Designing a minibinder for a Flavobacteriia membrane-binding protein

The target is a membrane-binding protein from Flavobacteriia, possibly a single domain of it: MKALMTICGLLFLSFGFAQEVKPTAEEIAPDTYRVKYYHDNGKVMHEGNYVDGKSNGLWKSYDENGGLIAEGSFKDGKKAGLWNFYKGNEVSSVSYEDNTIAEVKKFYTNNLAVK

The starting binder is: SVDAMVKAAKEGSEAFNKWLQDNLEPGQEMIIMSVVVSYMETGDPEEILKEIREASDMEPDIKKLALEFIKKLRQ

Folding the sequences together gives this model.
């Protein structure tokens, strides 16, 4: 319930009158907050939503150049569905069921090669 | 603590993911999971430790946590 307000709200309160690259949180619907964390250079580092105090929906993480490092979904604070981790031209996909890894596969790309 | 993180990992995926949920922000979980997935795929802690040390854009506190985790996980 209060986890989102504690996490996002305290971060903003702890930073005082937010400046530079502090995280942002925007209420986009009742009990739903869009949050962004930033690298020192101002580019987005992590982004996603909190619903009712828990991470929910798609979250993404990026390197300092805006390159996608990882993406995956949360449901009620738990990892769910397909998660992709990017490293060069490799993609590692992890499938979560009930907060537990069900399957791990690796793809090669500059494209997803075969799969 | 790292000892608790290692214990949770050895107990299984559910315990580990709960530890991550309780102790890290979602984005930090994602970074730690990228390290964990790499370790699961390579099985070589020294290779992963090298990659973590060379990751110049990893948050310092998360880099420290990841290094300690991999070191203690192998024993």

All structures and effects on binding here are computed predictions, not measurements.

What does aspartate in place of the binder's Glu14 do? The glutamate only grazes target Thr100. The replacement is predicted to be tolerated. The shorter acid hydrogen-bonds to Thr100 without evident benefit, so the starting binder remains the working design.

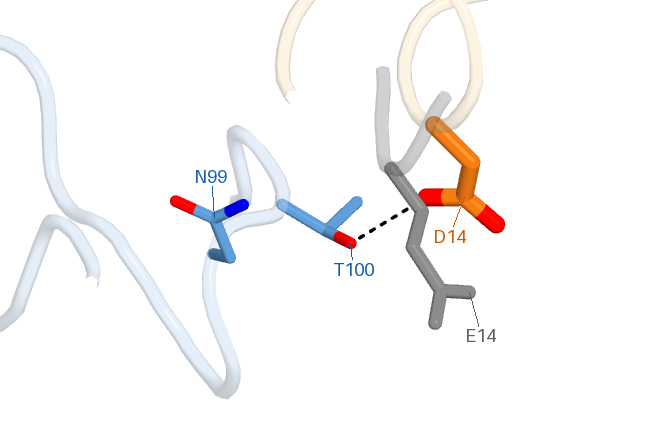
Aspartate (orange) in place of Glu14 (gray), near target Asn99 and Thr100 (blue). The close-ups each come from a single predicted structure, whose polar contacts are dashed; a bond that most other predictions lack is treated as absent in the text.

What about glycine in place of Glu25, with methionine in place of Gly27? Glu25 hydrogen-bonds to target Tyr37, while Gly27 skims target His46, Trp59 and Ser61. The calculation disfavors the pair. Met27 lies against Tyr37 and His46, but Gly25 holds no steady contact and may loosen its loop.

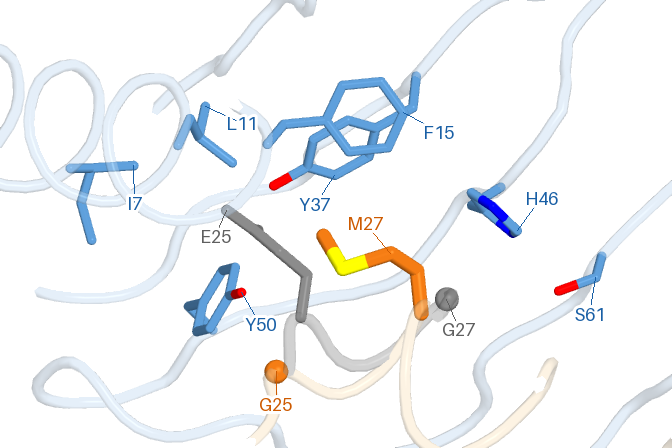
Methionine in place of Gly27 and glycine in place of Glu25, near target Tyr37, His46 and Tyr50.

How do glutamine in place of Glu29 and valine in place of Glu59 fare? Glu29 meets target Phe74 and forms a salt bridge with target Lys79; Glu59 rests on target Met45. This variant is inferior by the score. Val59 still reaches Met45, so the likelier cost is trading the salt bridge for glutamine's neutral hydrogen bond.

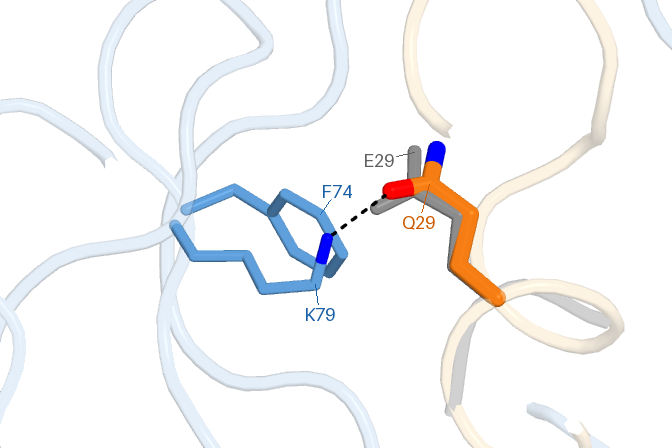
Glutamine in place of Glu29, near target Phe74 and Lys79.

What happens with valine in place of Pro26? The proline nestles among target Tyr50, Ser55, Trp59 and Phe74. The replacement is predicted to be severely damaging, leaving no reliable binding arrangement. Proline's compact ring probably suits both this aromatic pocket and the start of the binder's third helix.

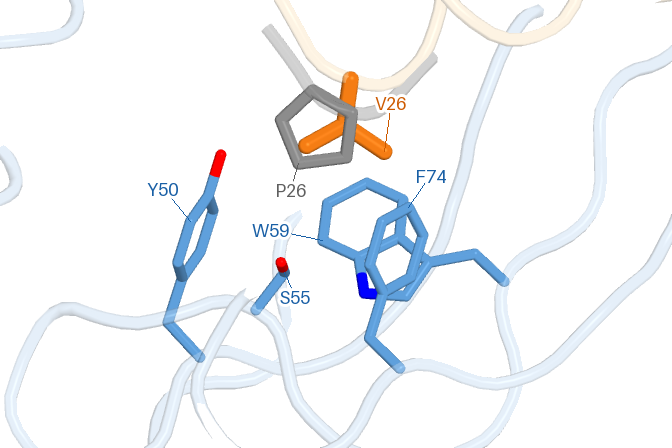
Valine in place of Pro26, among target Tyr50, Ser55, Trp59 and Phe74.

And arginine in place of Met33? Farther along that helix, the methionine leans on target Phe85. Arginine is strongly disfavored by the calculation, and the binder cannot be placed with confidence. Burying a charge on this hydrophobic surface is probably costly.

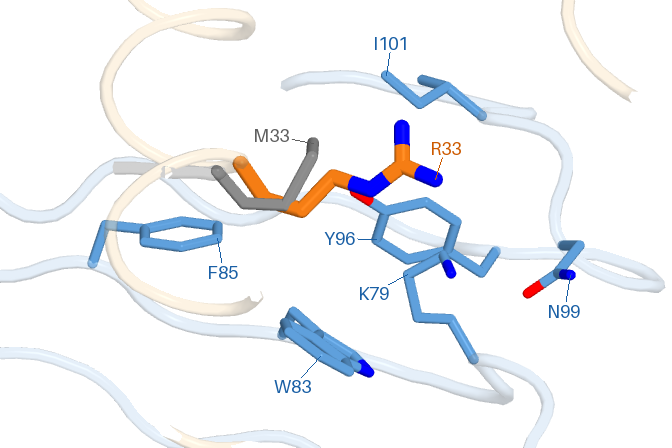
Arginine in place of Met33, near target Lys79, Trp83 and Phe85.

Does phenylalanine in place of Lys18 matter? The lysine, in the second helix, brushes target Asn99. The score is about level, and the working design stays. Phe18 finds no lasting partner, suggesting a peripheral position.

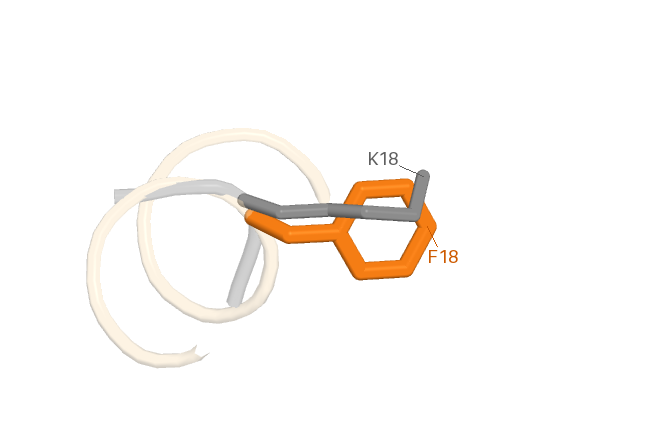
Phenylalanine in place of Lys18, with no target residue close enough to show.

What comes of phenylalanine in place of Met33, the neighbor of target Phe85? It is predicted to destabilize the complex greatly, and no dependable pose emerges. Hydrophobicity alone seems insufficient: the site may lack room for a rigid ring or a long arginine.

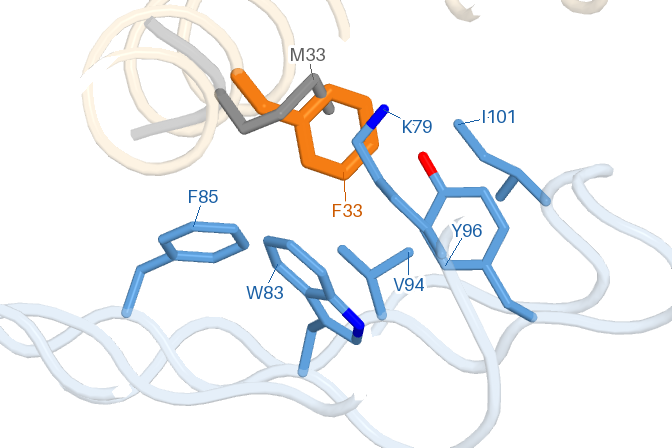
Phenylalanine in place of Met33, near target Trp83, Phe85 and Tyr96.

How does aspartate in place of Pro26 fare in the target's aromatic pocket? It is far inferior by the score, and its placement is uncertain. A carboxylate would probably shed water here with little compensation, besides giving up proline's shape.

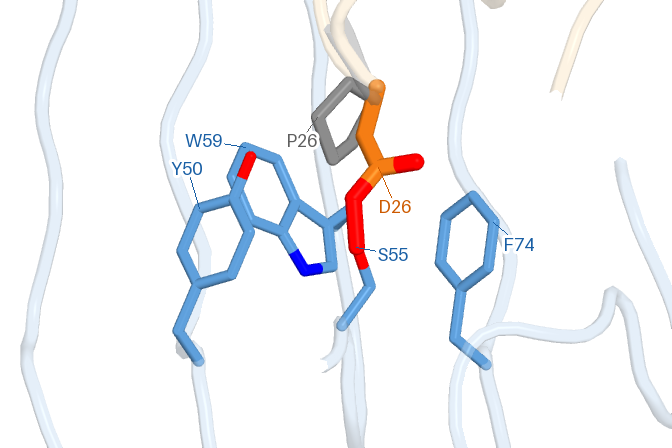
Aspartate in place of Pro26, among target Tyr50, Ser55, Trp59 and Phe74.

What about alanine in place of Lys18, with proline in place of Glu59? The lysine hardly reaches target Asn99, and the glutamate touches target Met45. The pair is predicted to be tolerated, but is not carried forward. Ala18 has no steady partner and Pro59 keeps the Met45 contact, so neither original charge appears essential.

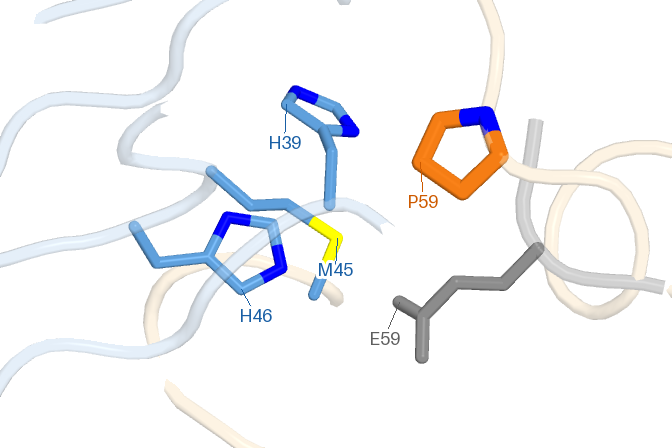
Proline in place of Glu59, near target His39, Met45 and His46.

What if a trial combines aspartate in place of Glu25, isoleucine in place of Pro26 and aspartate in place of Ser38? The originals respectively bond to target Tyr37, fill the aromatic pocket and graze target Lys87. The calculation heavily disfavors the combination and gives no trustworthy pose. Given the earlier trials, losing proline could be enough, though its share is not isolated.

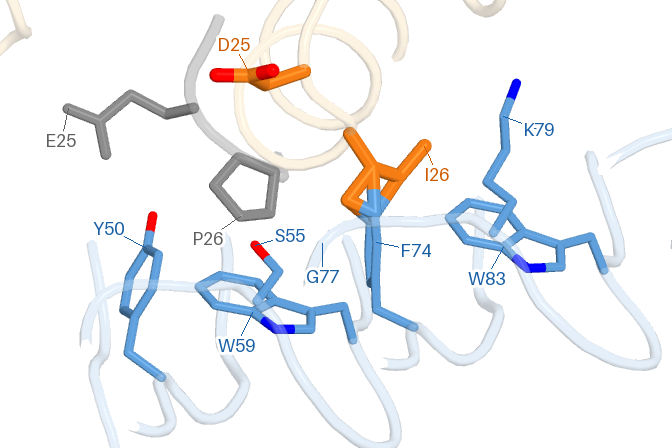
Isoleucine in place of Pro26 and aspartate in place of Glu25, near target Tyr50, Trp59 and Phe74.

What does glutamate in place of Asn17 do? The asparagine hydrogen-bonds to target Lys79 and the backbone of target Asn99. The replacement is predicted to be advantageous and enters the working design. Glu17 forms a salt bridge with Lys79 and a hydrogen bond to target Tyr96, so charge pairing plausibly helps.

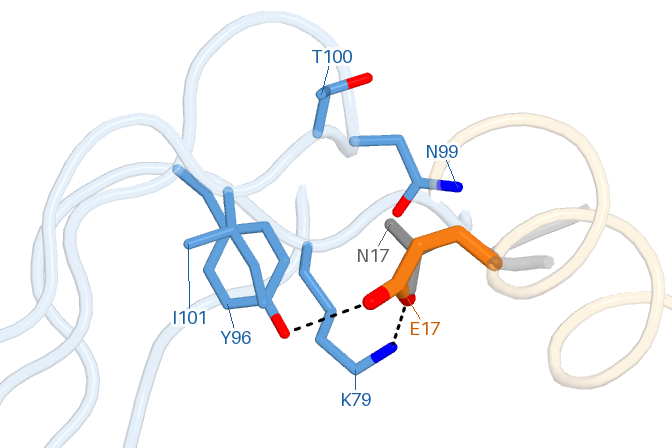
Glutamate in place of Asn17, near target Lys79, Tyr96 and Asn99.

And asparagine in place of Gly27? The glycine makes only glancing contact with target His46, Trp59 and Ser61. The calculation has no clear preference, so glycine stays. Asn27 hydrogen-bonds to target Tyr37 and meets His46, perhaps only repaying the cost of taking its amide out of water.

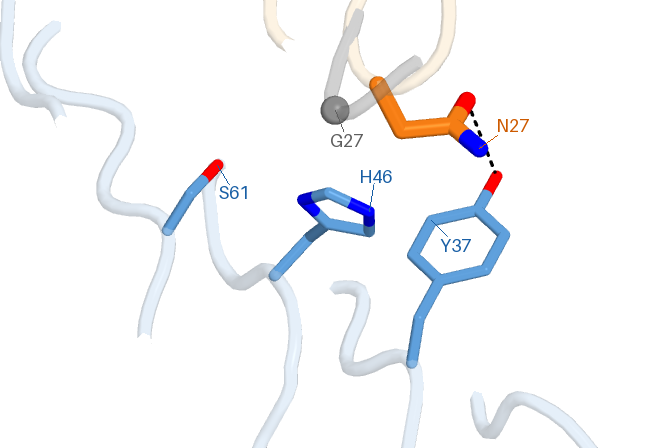
Asparagine in place of Gly27, near target Tyr37, His46 and Ser61.

How does tyrosine in place of Pro26 fare? The proline still sits among target Tyr50, Ser55, Trp59 and Phe74. Tyrosine is predicted to be highly damaging, with no well-defined complex. Its ring is probably too large for the pocket, and it lacks proline's backbone restraint.

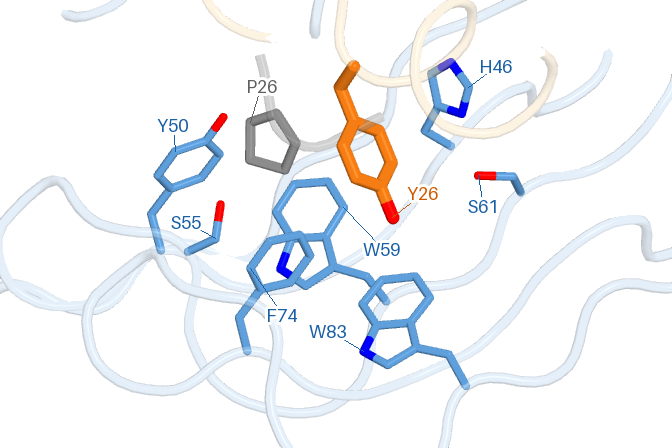
Tyrosine in place of Pro26, near target Tyr50, Trp59 and Phe74.

What follows from arginine in place of Glu17, with alanine in place of Met30? Glu17 pairs with target Lys79, while Met30 lies against target Trp59, Lys60, Ala70 and Trp83. By the score this variant is far inferior, and its pose is unresolved. Repulsion from Lys79, a cavity left by methionine, or both could be responsible.

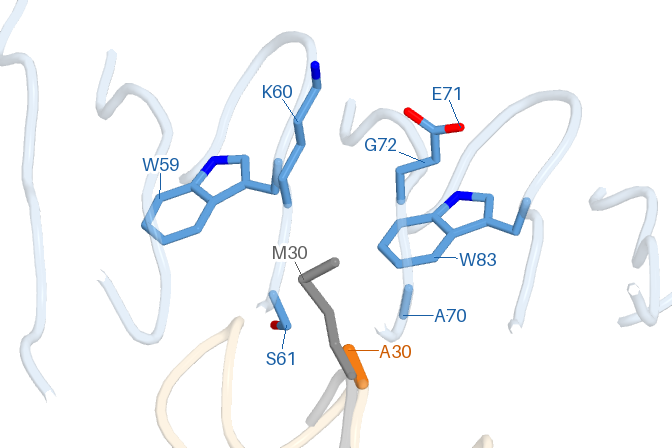
Alanine in place of Met30, overlaid on the working design's pose, near target Trp59, Lys60, Ala70 and Trp83.

What about lysine in place of Ser34, with alanine in place of Pro45? Ser34 touches target Phe85; Pro45, in the fourth helix, has no steady target contact. The calculation favors the pair, and both join the working design. Lys34 still meets Phe85 and Ala45 gains no partner, so the contacts leave the improvement unexplained.

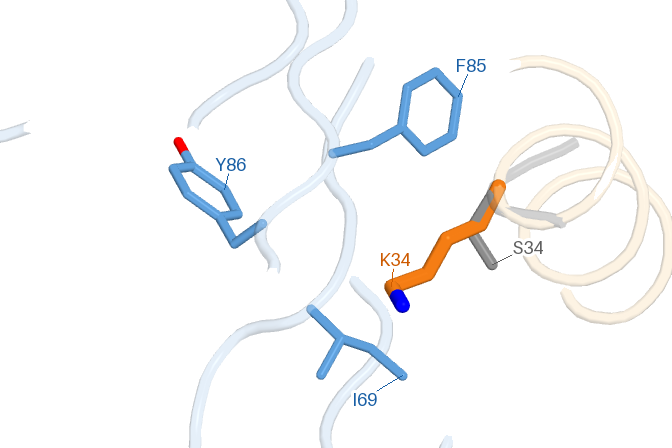
Lysine in place of Ser34, near target Ile69, Phe85 and Tyr86.

What happens with tyrosine in place of Asp57? This loop aspartate sits against target Asp63 and Glu64. The replacement is predicted to stabilize the complex and is kept. Tyr57 rests on target Asp63 and Ile69, probably relieving repulsion between acids while adding hydrophobic contact. Elsewhere, binder Ser56 gains a hydrogen bond to Glu64, and binder Glu17 loses its bond to target Tyr96.

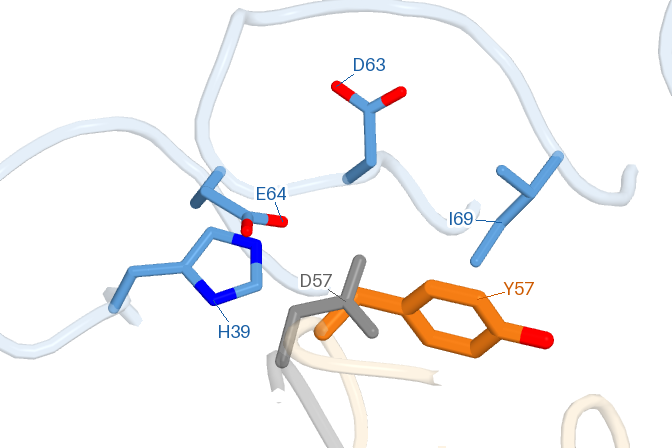
Tyrosine in place of Asp57, near target Asp63, Glu64 and Ile69.

How does isoleucine in place of Met33 fare? The methionine now touches target Lys79 and Phe85. Isoleucine is predicted to be tolerated, leaving the working design unchanged. It keeps both contacts and adds target Trp83. Set beside arginine and phenylalanine, this suggests a site for a medium-sized, nonaromatic hydrophobic residue.

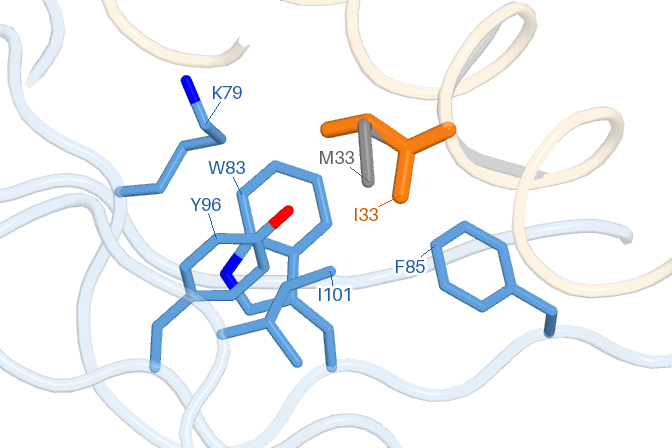
Isoleucine in place of Met33, near target Lys79, Trp83 and Phe85.

What comes of serine in place of Glu17, tyrosine in place of Gly27 and methionine in place of Lys34? Glu17 pairs with target Lys79, Gly27 skims target His46, Trp59 and Ser61, and Lys34 meets target Phe85 and the backbone of target Tyr86. The combination is superior by the score and becomes the working design. Ser17 hydrogen-bonds to Lys79 through its own backbone and also bonds to the backbone of target Asn99. Tyr27 lies against target Tyr37, His46 and Trp59, and Met34 against Phe85. Added aromatic packing is a plausible reason, but no replacement can be credited alone.

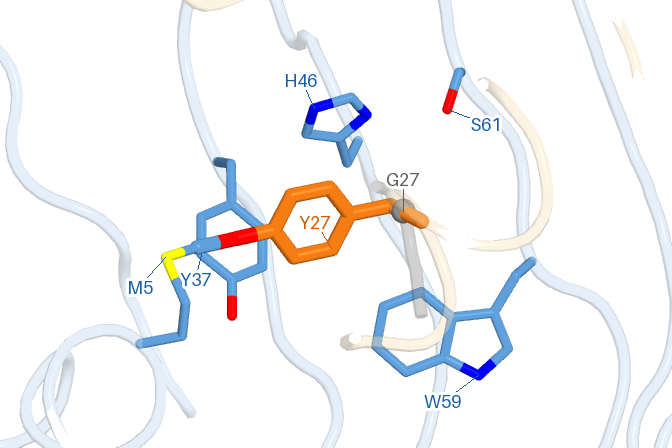
Tyrosine in place of Gly27, near target Tyr37, His46 and Trp59.

The best design overall carries Ser17, Tyr27, Met34, Ala45 and Tyr57, and is far superior to the start by the score, with a confidently predicted interface: SVDAMVKAAKEGSEAFSKWLQDNLEPYQEMIIMMVVVSYMETGDAEEILKEIREASYMEPDIKKLALEFIKKLRQ

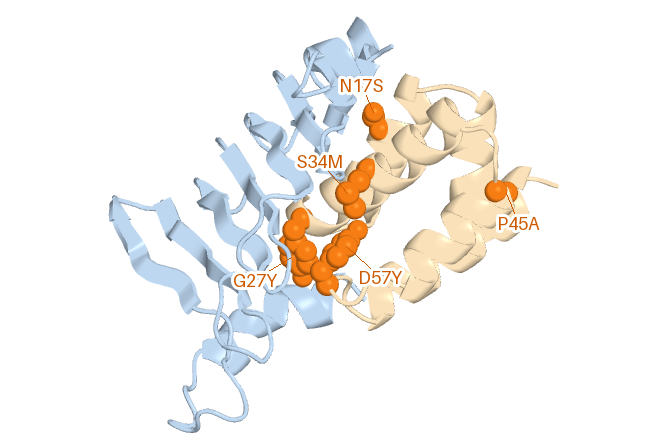
The final complex, with the target pale blue, the binder pale orange and side chains that differ from the start as orange spheres.

What does this target want from a binder? The predictions favor a helix laid closely against its aromatic residues. Binder position 26 calls for proline, since every variant without it is strongly disfavored. Position 33 suits methionine or isoleucine beside target Trp83 and Phe85. Binder Met30 appears worth keeping against target Trp59 and Trp83, and binder Tyr27 and Met34 extend the patch, although evidence for these three comes from combined replacements.

Around that core, the predictions favor attention to charge: probably glutamate at binder position 29 facing target Lys79, and tyrosine rather than an acid at 57 beside target Asp63. Binder position 17 accommodates glutamate or, in combination, serine, while 14 and 18 seem to matter little. The calculation argues against replacing Pro26, putting arginine or phenylalanine at 33, and combining a positive charge at 17 with a small side chain at 30.